# Mutating a minibinder against an HTH crp-type domain-containing protein

The target was an HTH crp-type domain-containing protein from the Microgenomates group.

Target sequence: MTQNSLKKIEKFFEEKKPIFLKKNEIILRPDQSPPGVFYIQKGSIKVYYITEDGEEKLHIIYAVGEFFPLTWIFKGTLKNVYYEALESSILRCAKKDEFLDFLKSDPDTLIFITTYLAGVVNIFVERVNSLEITKAYPRFVSMLLFLAERFGIKKYGKTIINIPITHKDIANSINMTRETASREFEKLKNKGLAGYEDRKIVINDLKKLERELYKNYERIPI

Starting minibinder sequence: DDIYEKLINIVKSLLKEAEKAMSKYSDIYKNRGDPGSAFYLLQAIDDLKEALKELLEIIKKKR

A model of the two together, with the target as the first chain:
């Protein structure tokens, strides 16, 4: 059923014109009306806004099989954010009304998209909860665990975060400087808990990394 | 049928979790001010919560 729903959605988008993006190419800008619903066939998309001070703040990252812009699709609300390819990507684009009609005519795909949207809400809830962590080290560890849950693939006892996320991107997601994020990553490297493989972050032992979080956990006082 | 009911209950539970997160951060903001990233995350949760409510009503009509 869930796998059947995925195949139906993939078939729906396979008929659409492919859109090829280079790394760092922007597909949507603030206040730009979307031409339709974007589906990620290959690659990953970073969503961020720029503050009045010119600082980039990470909103979310979408990967293969995901859709955007979510609030525009279901509510018509435009967000003041950029959508940028993290890597070479292939998207498919469908007219909003055509996509909504497809969802309404097929109960299995409607259930799948609803479950997906609920999952995205939970992603943001988890990120807000992680901001309660006051110290940089456990906050950084919490973010790595979060990325591993969303984008992790297993490889011979290790977990690869299967998107090309940078230390700057991580810093922008958890309110720290790139320099601080790099320092916290170096601590993990020195403990043998993290590293790189093919320019992607690798977690050498996920359970040991979880223990690092609990040893250092401290919430913001209420 | 049974799946729709389970989905509705899951979505309702997630909406409650979203409300809790929004309330909790409002208390943190009162005590410490915004840490620079939280405001946009709370707005994202609120926007998605409202979008999910729209989709939930569609599901209820299909049940």
């Amino acid at each position: 059923m869930t796998q059947n729903s995925l195949k139906k959605i993939e078939k729906f988008f396979e008929e659409k014109k492919p859109i090829f993006l280079k790394k760092n190419e922007i597909i949507l800008r603030p206040d730009q009306s979307p031409p339709g619903v974007f589906y990620i066939q290959k690659g990953s998309i970073k969503v961020y806004y720029i503050t009045e001070d010119g600082e980039e703040k990470l909103h979310i990252i979408y990967a293969v099989g995901e859709f955007f812009p979510l609030t525009w699709i279901f509510k018509g609300t435009l967000k003041n954010v950029y959508y940028e390819a993290l890597e070479s990507s292939i998207l498919r684009c469908a007219k909003k009304d055509e996509f909504l009609d497809f969802l309404k005519s097929d109960p299995d795909t409607l259930i799948f998209i609803t479950t997906y949207l609920a999952g995205v809400v939970n992603i943001f809830v988890e990120r807000v909860n992680s901001l309660e962590i006051t110290k940089a080290y456990p906050r950084f560890v919490s973010m790595l665990l979060f990325l591993a849950e969303r984008f992790g693939i297993k490889k011979y006892g290790k977990t690869i975060i299967n998107i090309p996320i940078t230390h700057k991107d991580i810093a922008n997601s958890i309110n720290m400087t790139r320099e601080t994020a790099s320092r916290e990553f170096e601590k993990l490297k020195n403990k043998g808990l993290a590293g790189y493989e093919d320019r992607k972050i690798v977690i050498n032992d996920l359970k040991k990394l979880e223990r690092e979080l609990y040893k250092n956990y401290e919430r913001i006082p209420i | 049928d049974d799946i729709y009911e389970k989905l509705i209950n899951i979505v309702k539970s997630l909406l409650k979790e979203a409300e809790k997160a929004m309330s909790k951060y409002s208390d943190i903001y009162k005590n410490r001010g915004d840490p620079g990233s939280a405001f946009y995350l709370l707005q994202a949760i609120d926007d998605l919560k409202e979008a999910l409510k729209e989709l939930l009503e569609i599901i209820k009509k299909k049940r």

All structures and binding effects described here came from computational prediction, and none was measured.

## Round 1: L52A/L55I

In the binder's second helix, Leu52 rested against target Leu117 and Leu55 against target Thr114. With L52A/L55I, predicted binding was essentially unchanged, and the starting sequence remained the working design. Ala52 had no stable contact, while Ile55 reached target Phe74 as well as Thr114, and binder Leu14 met target Leu117. The added hydrophobic contacts may have offset the shorter side chain at position 52.

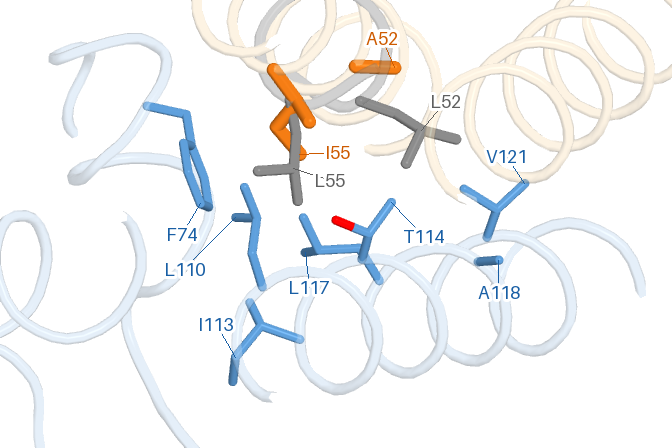
L52A/L55I near target Phe74, Thr114 and Leu117, with old side chains in gray, new ones in orange and target residues in blue. These views use one predicted model apiece and draw its polar contacts as dashes; the discussion ignores those that don't recur across predictions.

## Round 2: K24R/I28V

K24R/I28V altered two first-helix residues that touched target Glu132; one of them, Lys24, formed a salt bridge with it but also lay near the like-charged target Arg219. The modelled interface neither improved nor deteriorated, and the pair was not kept. Arg24 preserved the salt bridge and reached target Ile222, whereas Val28 lost steady contact. The retained charge pairing may explain the tolerance.

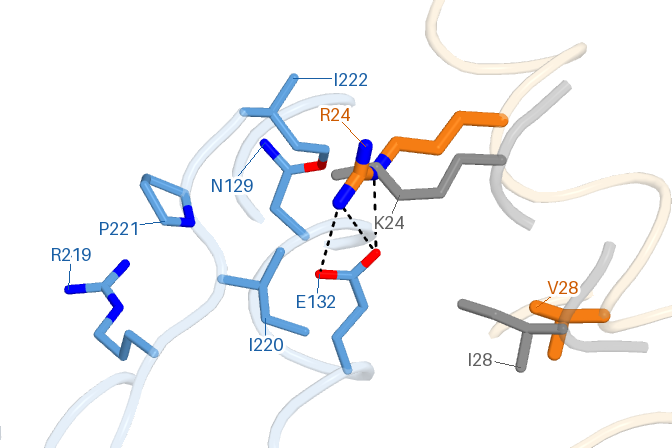
K24R/I28V beside target Asn129, Glu132, Arg219 and Ile222.

## Round 3: V11W/L52H

Binder Val11, in the first helix, only grazed target Thr114, while binder Leu52 lay against target Leu117. V11W/L52H was expected to reduce affinity and was discarded. Trp11 spread across target Leu117, Ala118 and Val121, but His52 scarcely reached Leu117. Since alanine had been tolerated at position 52 in round 1, crowding by the indole or a polar histidine beside hydrophobic surface seemed likelier causes than the missing leucine contact.

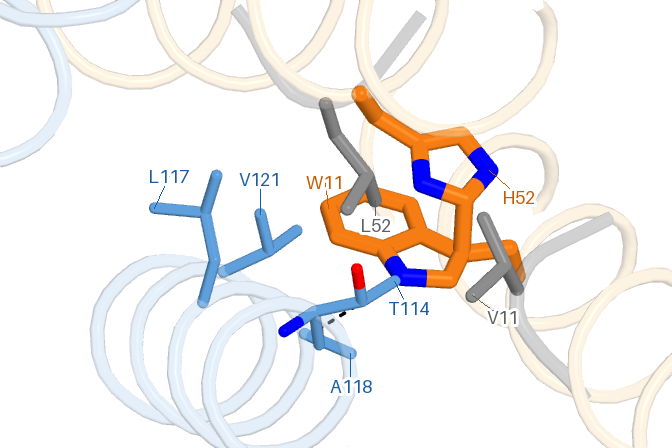
V11W/L52H with target Thr114, Leu117, Ala118 and Val121.

## Round 4: A51T

A51T enlarged a second-helix alanine that made only glancing contact with target Phe74 and Lys75. There was no appreciable predicted gain or loss, so the working design stood. Thr51 touched target Thr71, Phe74 and Leu117, while binder Ile3 lost target Ile111. The site apparently had room for a small branched residue without rewarding it.

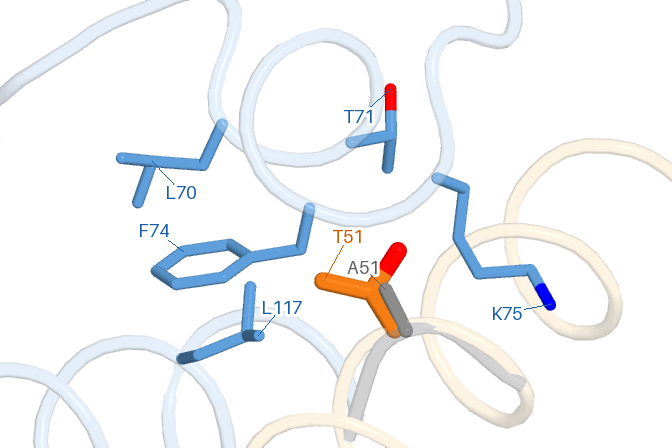
A51T among target Thr71, Phe74, Lys75 and Leu117.

## Round 5: K24R/L55E

K24R/L55E changed the binder lysine paired with target Glu132 and the leucine adjoining target Thr114. The modelled interface deteriorated, and neither mutation was retained. Arg24 kept the salt bridge, and Glu55 lay against target Phe74 and hydrogen-bonded to Thr114. That bond may not have repaid the cost of placing a carboxylate in largely nonpolar surroundings, although Arg24 could also have contributed.

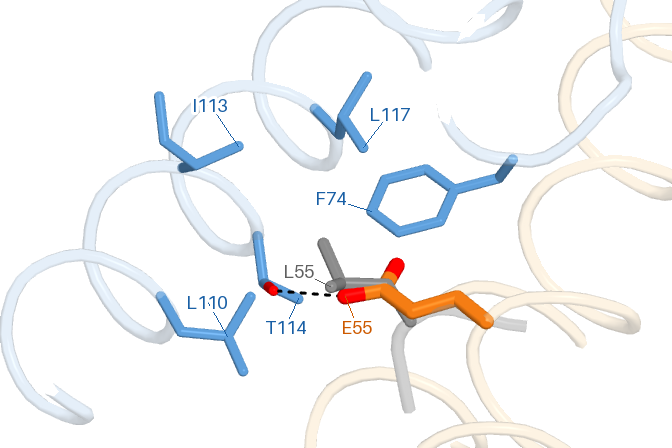
L55E beside target Phe74, Leu110, Ile113 and Thr114.

## Round 6: A44R/L55M

On the binder's second helix, Ala44 faced target Phe124 and Leu55 faced target Thr114. A44R/L55M was expected to leave affinity about the same and was not adopted. Arg44 touched target His59 in addition to Phe124, and Met55 extended across target Phe74, Leu110, Ile113 and Thr114; binder Ile3 lost target Ile111. The flexible methionine appeared compatible with this hydrophobic patch, but the broader contact brought the pair no net benefit.

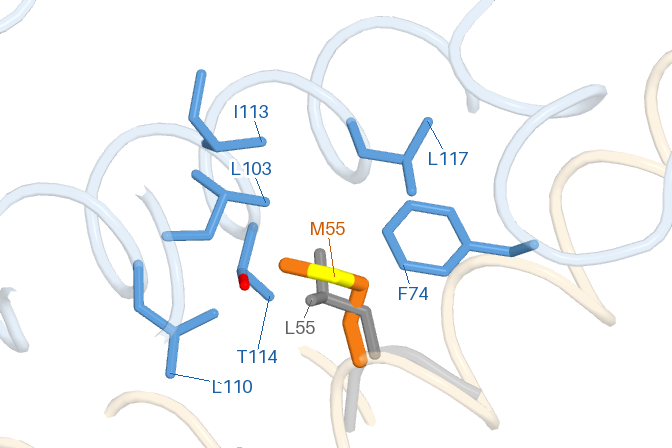
L55M with target Phe74, Leu110, Ile113 and Thr114.

## Round 7: Y40D

Binder Tyr40, early in the second helix, leaned on Tyr49 and Lys57 in the target's strands. Y40D produced a predicted gain and became the working design. Asp40 kept only the contact with Tyr49. An acidic residue might suit the neighbourhood of target Lys57 and Arg127, but no salt bridge appeared, and the contacts did not explain the result.

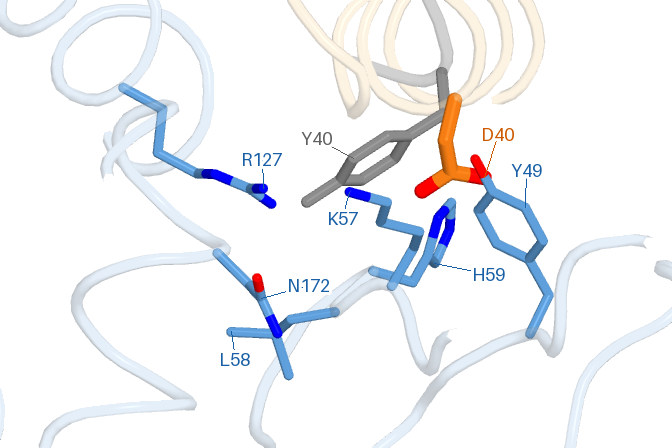
Y40D near target Tyr49, Lys57, His59 and Arg127.

## Round 8: I58V/I59L

Near the binder's C-terminus, Ile58 contacted target Phe74 and Lys104, and Ile59 contacted target Leu110. The outcome of I58V/I59L was a predicted loss, so both isoleucines stayed. Val58 exchanged its former partners for Leu110, Leu59 touched Leu110 and target Thr114, and binder Ile3 lost target Ile111. These conservative mutations probably disturbed a fit that depended on side-chain shape.

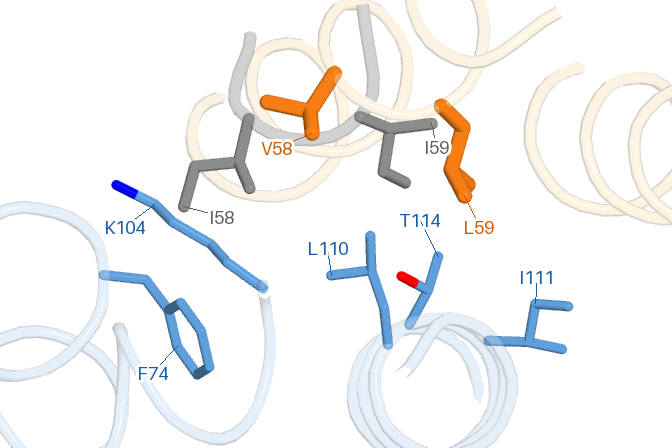
I58V/I59L with target Phe74, Lys104, Leu110 and Thr114.

## Round 9: K24R

K24R was next made alone. In the working design, Lys24 lay against target Val128 and Glu132, hydrogen-bonded to target Asn129 and formed a salt bridge with Glu132. The mutation was expected to reduce affinity and was set aside. Arg24 maintained both polar interactions but lost the close packing, suggesting that arginine fitted less snugly in this particular background.

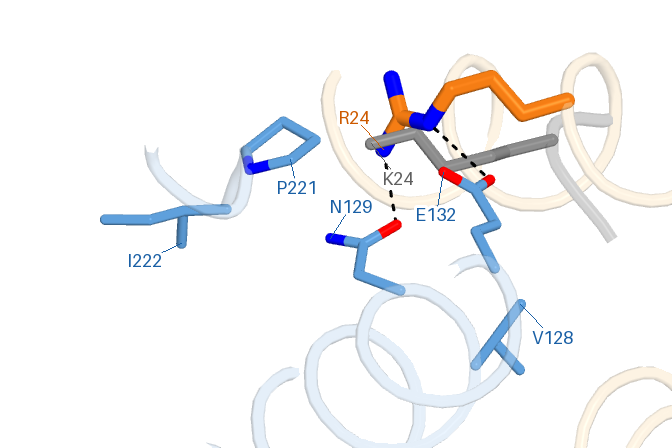
K24R beside target Val128, Asn129 and Glu132.

## Round 10: Y25M/P35K

Binder Tyr25, in the first helix, covered target Val128 and Leu131, while the backbone of Pro35, at the start of the second helix, hydrogen-bonded to target Asn175. With Y25M/P35K the modelled interface improved, and both mutations entered the working design. Met25 kept the same hydrophobic partners. Lys35 had no stable contact, but binder Asp34 now hydrogen-bonded to Asn175. Either a more adaptable side chain at 25 or a relaxed turn after removal of the proline could have been responsible.

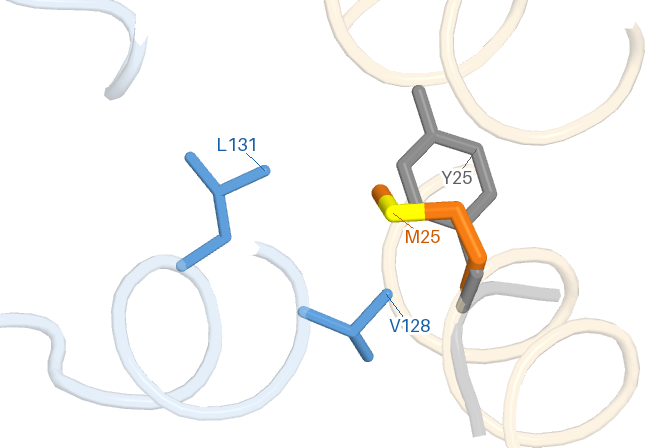
Y25M against target Val128 and Leu131.

## Round 11: L7Y/L41A

L7Y/L41A replaced a leucine in each binder helix: Leu7 sat against target Leu110, Ile111 and Thr114, and Leu41 against target Phe124 and Arg127. A predicted loss followed, and the pair was dropped. Tyr7 retained only Ile111 and Ala41 only Phe124, while contacts rearranged along the first helix. An oversized ring at one site and an underfilled space at the other were both plausible causes.

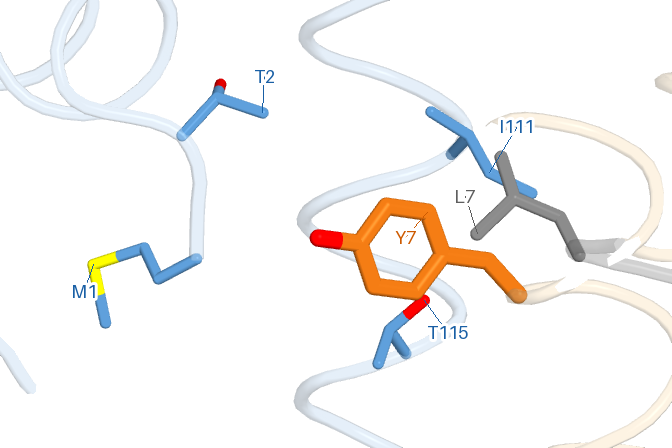
L7Y near target Met1, Thr2, Ile111 and Thr115, with the old binder overlaid on the new pose.

## Round 12: I59V

I59V removed a single carbon from the binder residue adjoining target Leu110. The modelled interface deteriorated sharply, and Ile59 was kept. Val59 still touched Leu110 and also reached target Thr114, but binder Tyr4 lost target Pro107 and Leu110, and binder Leu7 also lost Leu110. Together with round 8, this suggested that the shape of isoleucine helped seat this end of both helices.

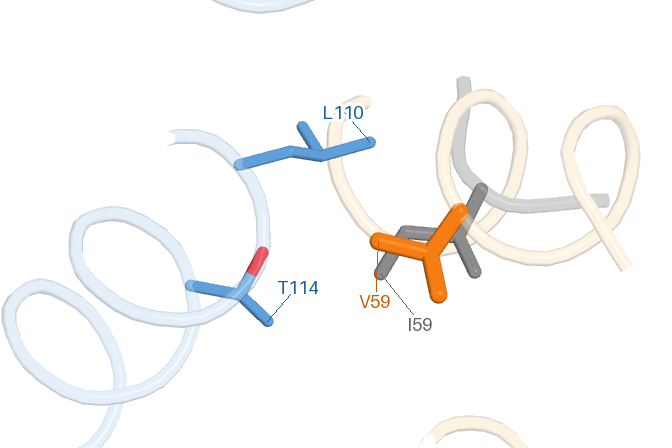
I59V beside target Leu110 and Thr114.

## Round 13: L7F/M25E

Along the first helix, binder Leu7 engaged target Leu110, Ile111 and Thr114, and binder Met25 engaged target Val128 and Leu131. L7F/M25E was expected to reduce affinity greatly and was not carried forward. Phe7 traded Leu110 for target Thr115, and binder Ile3 and Tyr4 lost contacts. Glu25 left Leu131 and approached the like-charged target Glu132. Displacement by the ring and charge repulsion may both have contributed.

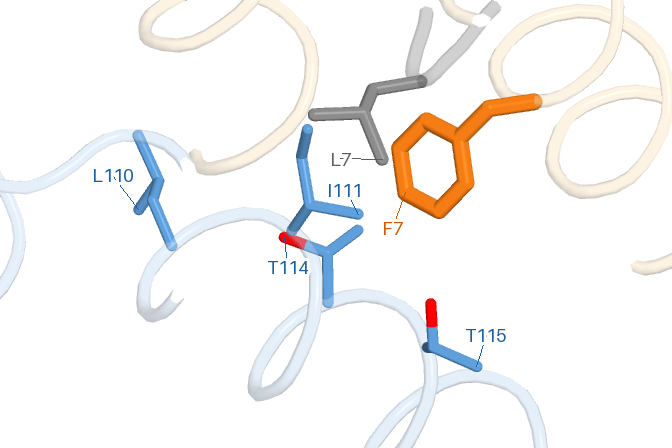
L7F with target Leu110, Ile111, Thr114 and Thr115.

## Round 14: Y4R

Tyr4, near the binder's N-terminus, rested on target Pro107 and Leu110. Y4R gave a large predicted loss, leaving the working design unchanged. Arg4 found no stable partner, and binder Leu7, Ile10 and Leu48 lost their contacts with target Leu110, Thr114 and Val121, respectively. The aromatic ring probably anchored the helix end on a nonpolar surface poorly suited to a charged side chain.

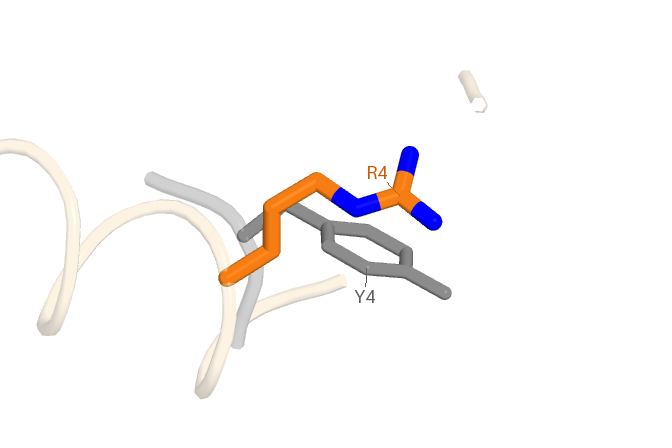
Y4R, with the old binder overlaid on the new pose and no target residue close enough to be drawn.

## Round 15: L14I

L14I exchanged the first-helix leucine touching target Ala118 and Val121 for its isomer. The modelled interface deteriorated, so leucine was retained. Ile14 had the same partners, but binder Tyr4 moved from target Pro107 and Leu110 to Ile111, displacing binder Ile3 as a contact there. Branching closer to the backbone may have shifted the helix along the target.

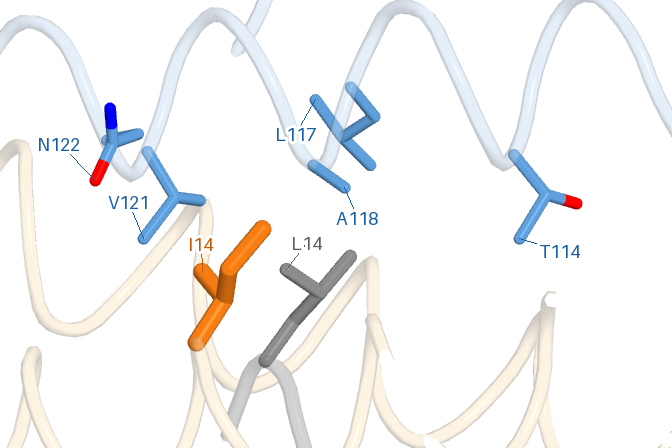
L14I with target Leu117, Ala118 and Val121.

## Round 16: M25Q/L55F

Binder Met25 lay on target Val128 and Leu131, and binder Leu55 now lay on target Ile113, Thr114 and Leu117. M25Q/L55F led to a large predicted loss and was discarded. Gln25 made no steady contact. Phe55 added target Phe74 and Leu110, but binder Glu50 lost a salt bridge to target Lys75, and binder Tyr4 lost target Pro107. Polarity at 25, rigid bulk at 55, or both may have outweighed the added contacts.

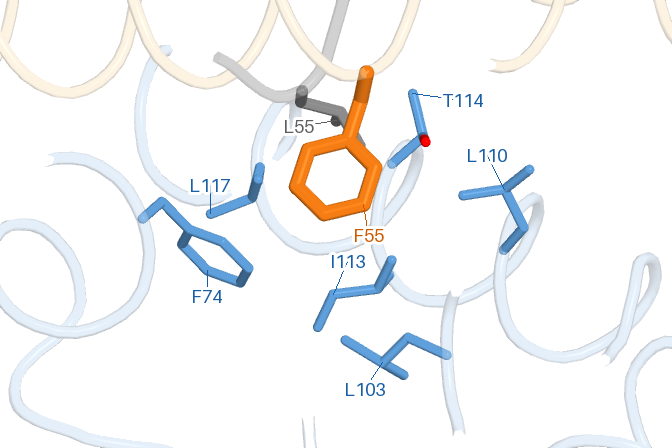
L55F among target Phe74, Leu110, Ile113, Thr114 and Leu117.

## Round 17: K24R/D40F

K24R/D40F changed the binder lysine that engaged target Val128, Asn129 and Glu132, along with the aspartate touching target Tyr49. The pair was expected to enhance affinity and became the working design. Arg24 kept the Val128 contact, the hydrogen bond and the salt bridge, while Phe40 spanned target Tyr49, Thr51 and Lys57. Phenylalanine may have covered these strands without the cost of desolvating the original tyrosine's hydroxyl. The predicted loss for K24R alone pointed toward Phe40, but that round used an earlier background, and D40F was never isolated.

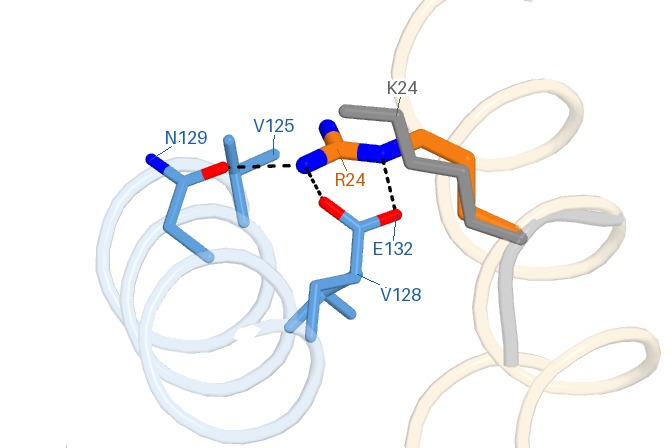
K24R with target Val125, Val128, Asn129 and Glu132.

## Round 18: L55K

L55K placed a positive charge where binder Leu55 touched target Ile113 and Thr114. The modelled interface deteriorated severely, and the mutation was not kept. Lys55 made no stable contact and the binder shifted position, with Asp34 losing target Asn175 and Phe40 losing target Thr51 and Lys57. As with glutamate in round 5, a charge was probably difficult to accommodate in this hydrophobic patch.

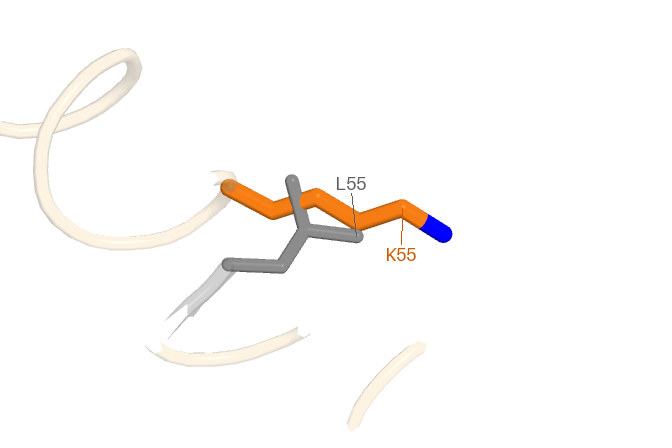
L55K, with the old binder overlaid on the new pose and no target residue near enough to be shown.

## The final design and what the predictions favor

The best design was that of round 17, carrying K24R/Y25M/P35K/Y40F relative to the start. It showed a large predicted gain over the starting binder, and its interface was modelled with confidence.

Final minibinder sequence: DDIYEKLINIVKSLLKEAEKAMSRMSDIYKNRGDKGSAFFLLQAIDDLKEALKELLEIIKKKR

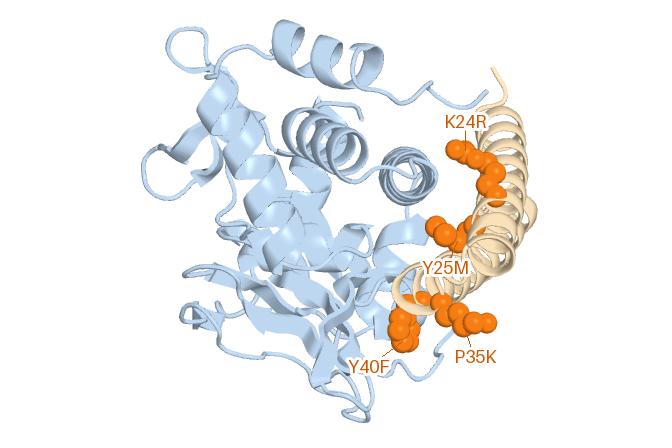
The final complex, with the target in pale blue, the binder in pale orange and side chains that differ from the start as orange spheres.

The predictions favored closely fitted hydrophobic residues along the target helix running from Pro107 to Leu131. On the binder, these included an aromatic Tyr4, Leu7 and Leu14 in the first helix, and Leu55, Ile58 and Ile59 in the second, with Leu41, Ala44, Ile45 and Leu48 surrounding target Phe124. Methionine at binder position 25 suited target Val128 and Leu131. Position 40 was more permissive, with aspartate and then phenylalanine appearing in predicted gains.

Polar contacts bordered this core: binder Arg24 with target Asn129 and Glu132, binder Asp34 with target Asn175, and binder Asp47 with target Lys79. Whether lysine or arginine was preferable at position 24 appeared to depend on the rest of the design.

The predictions disfavored charge at binder positions 4 and 55, and even conservative changes at 14 and 59. Aromatic residues at 7 or 55 and polar residues at 25 also accompanied predicted losses, though only in paired mutations. Additional contacts at a mutated site did not reliably bring a predicted gain, particularly when the binder's N-terminal residues lost their hold on target Pro107, Leu110 and Ile111.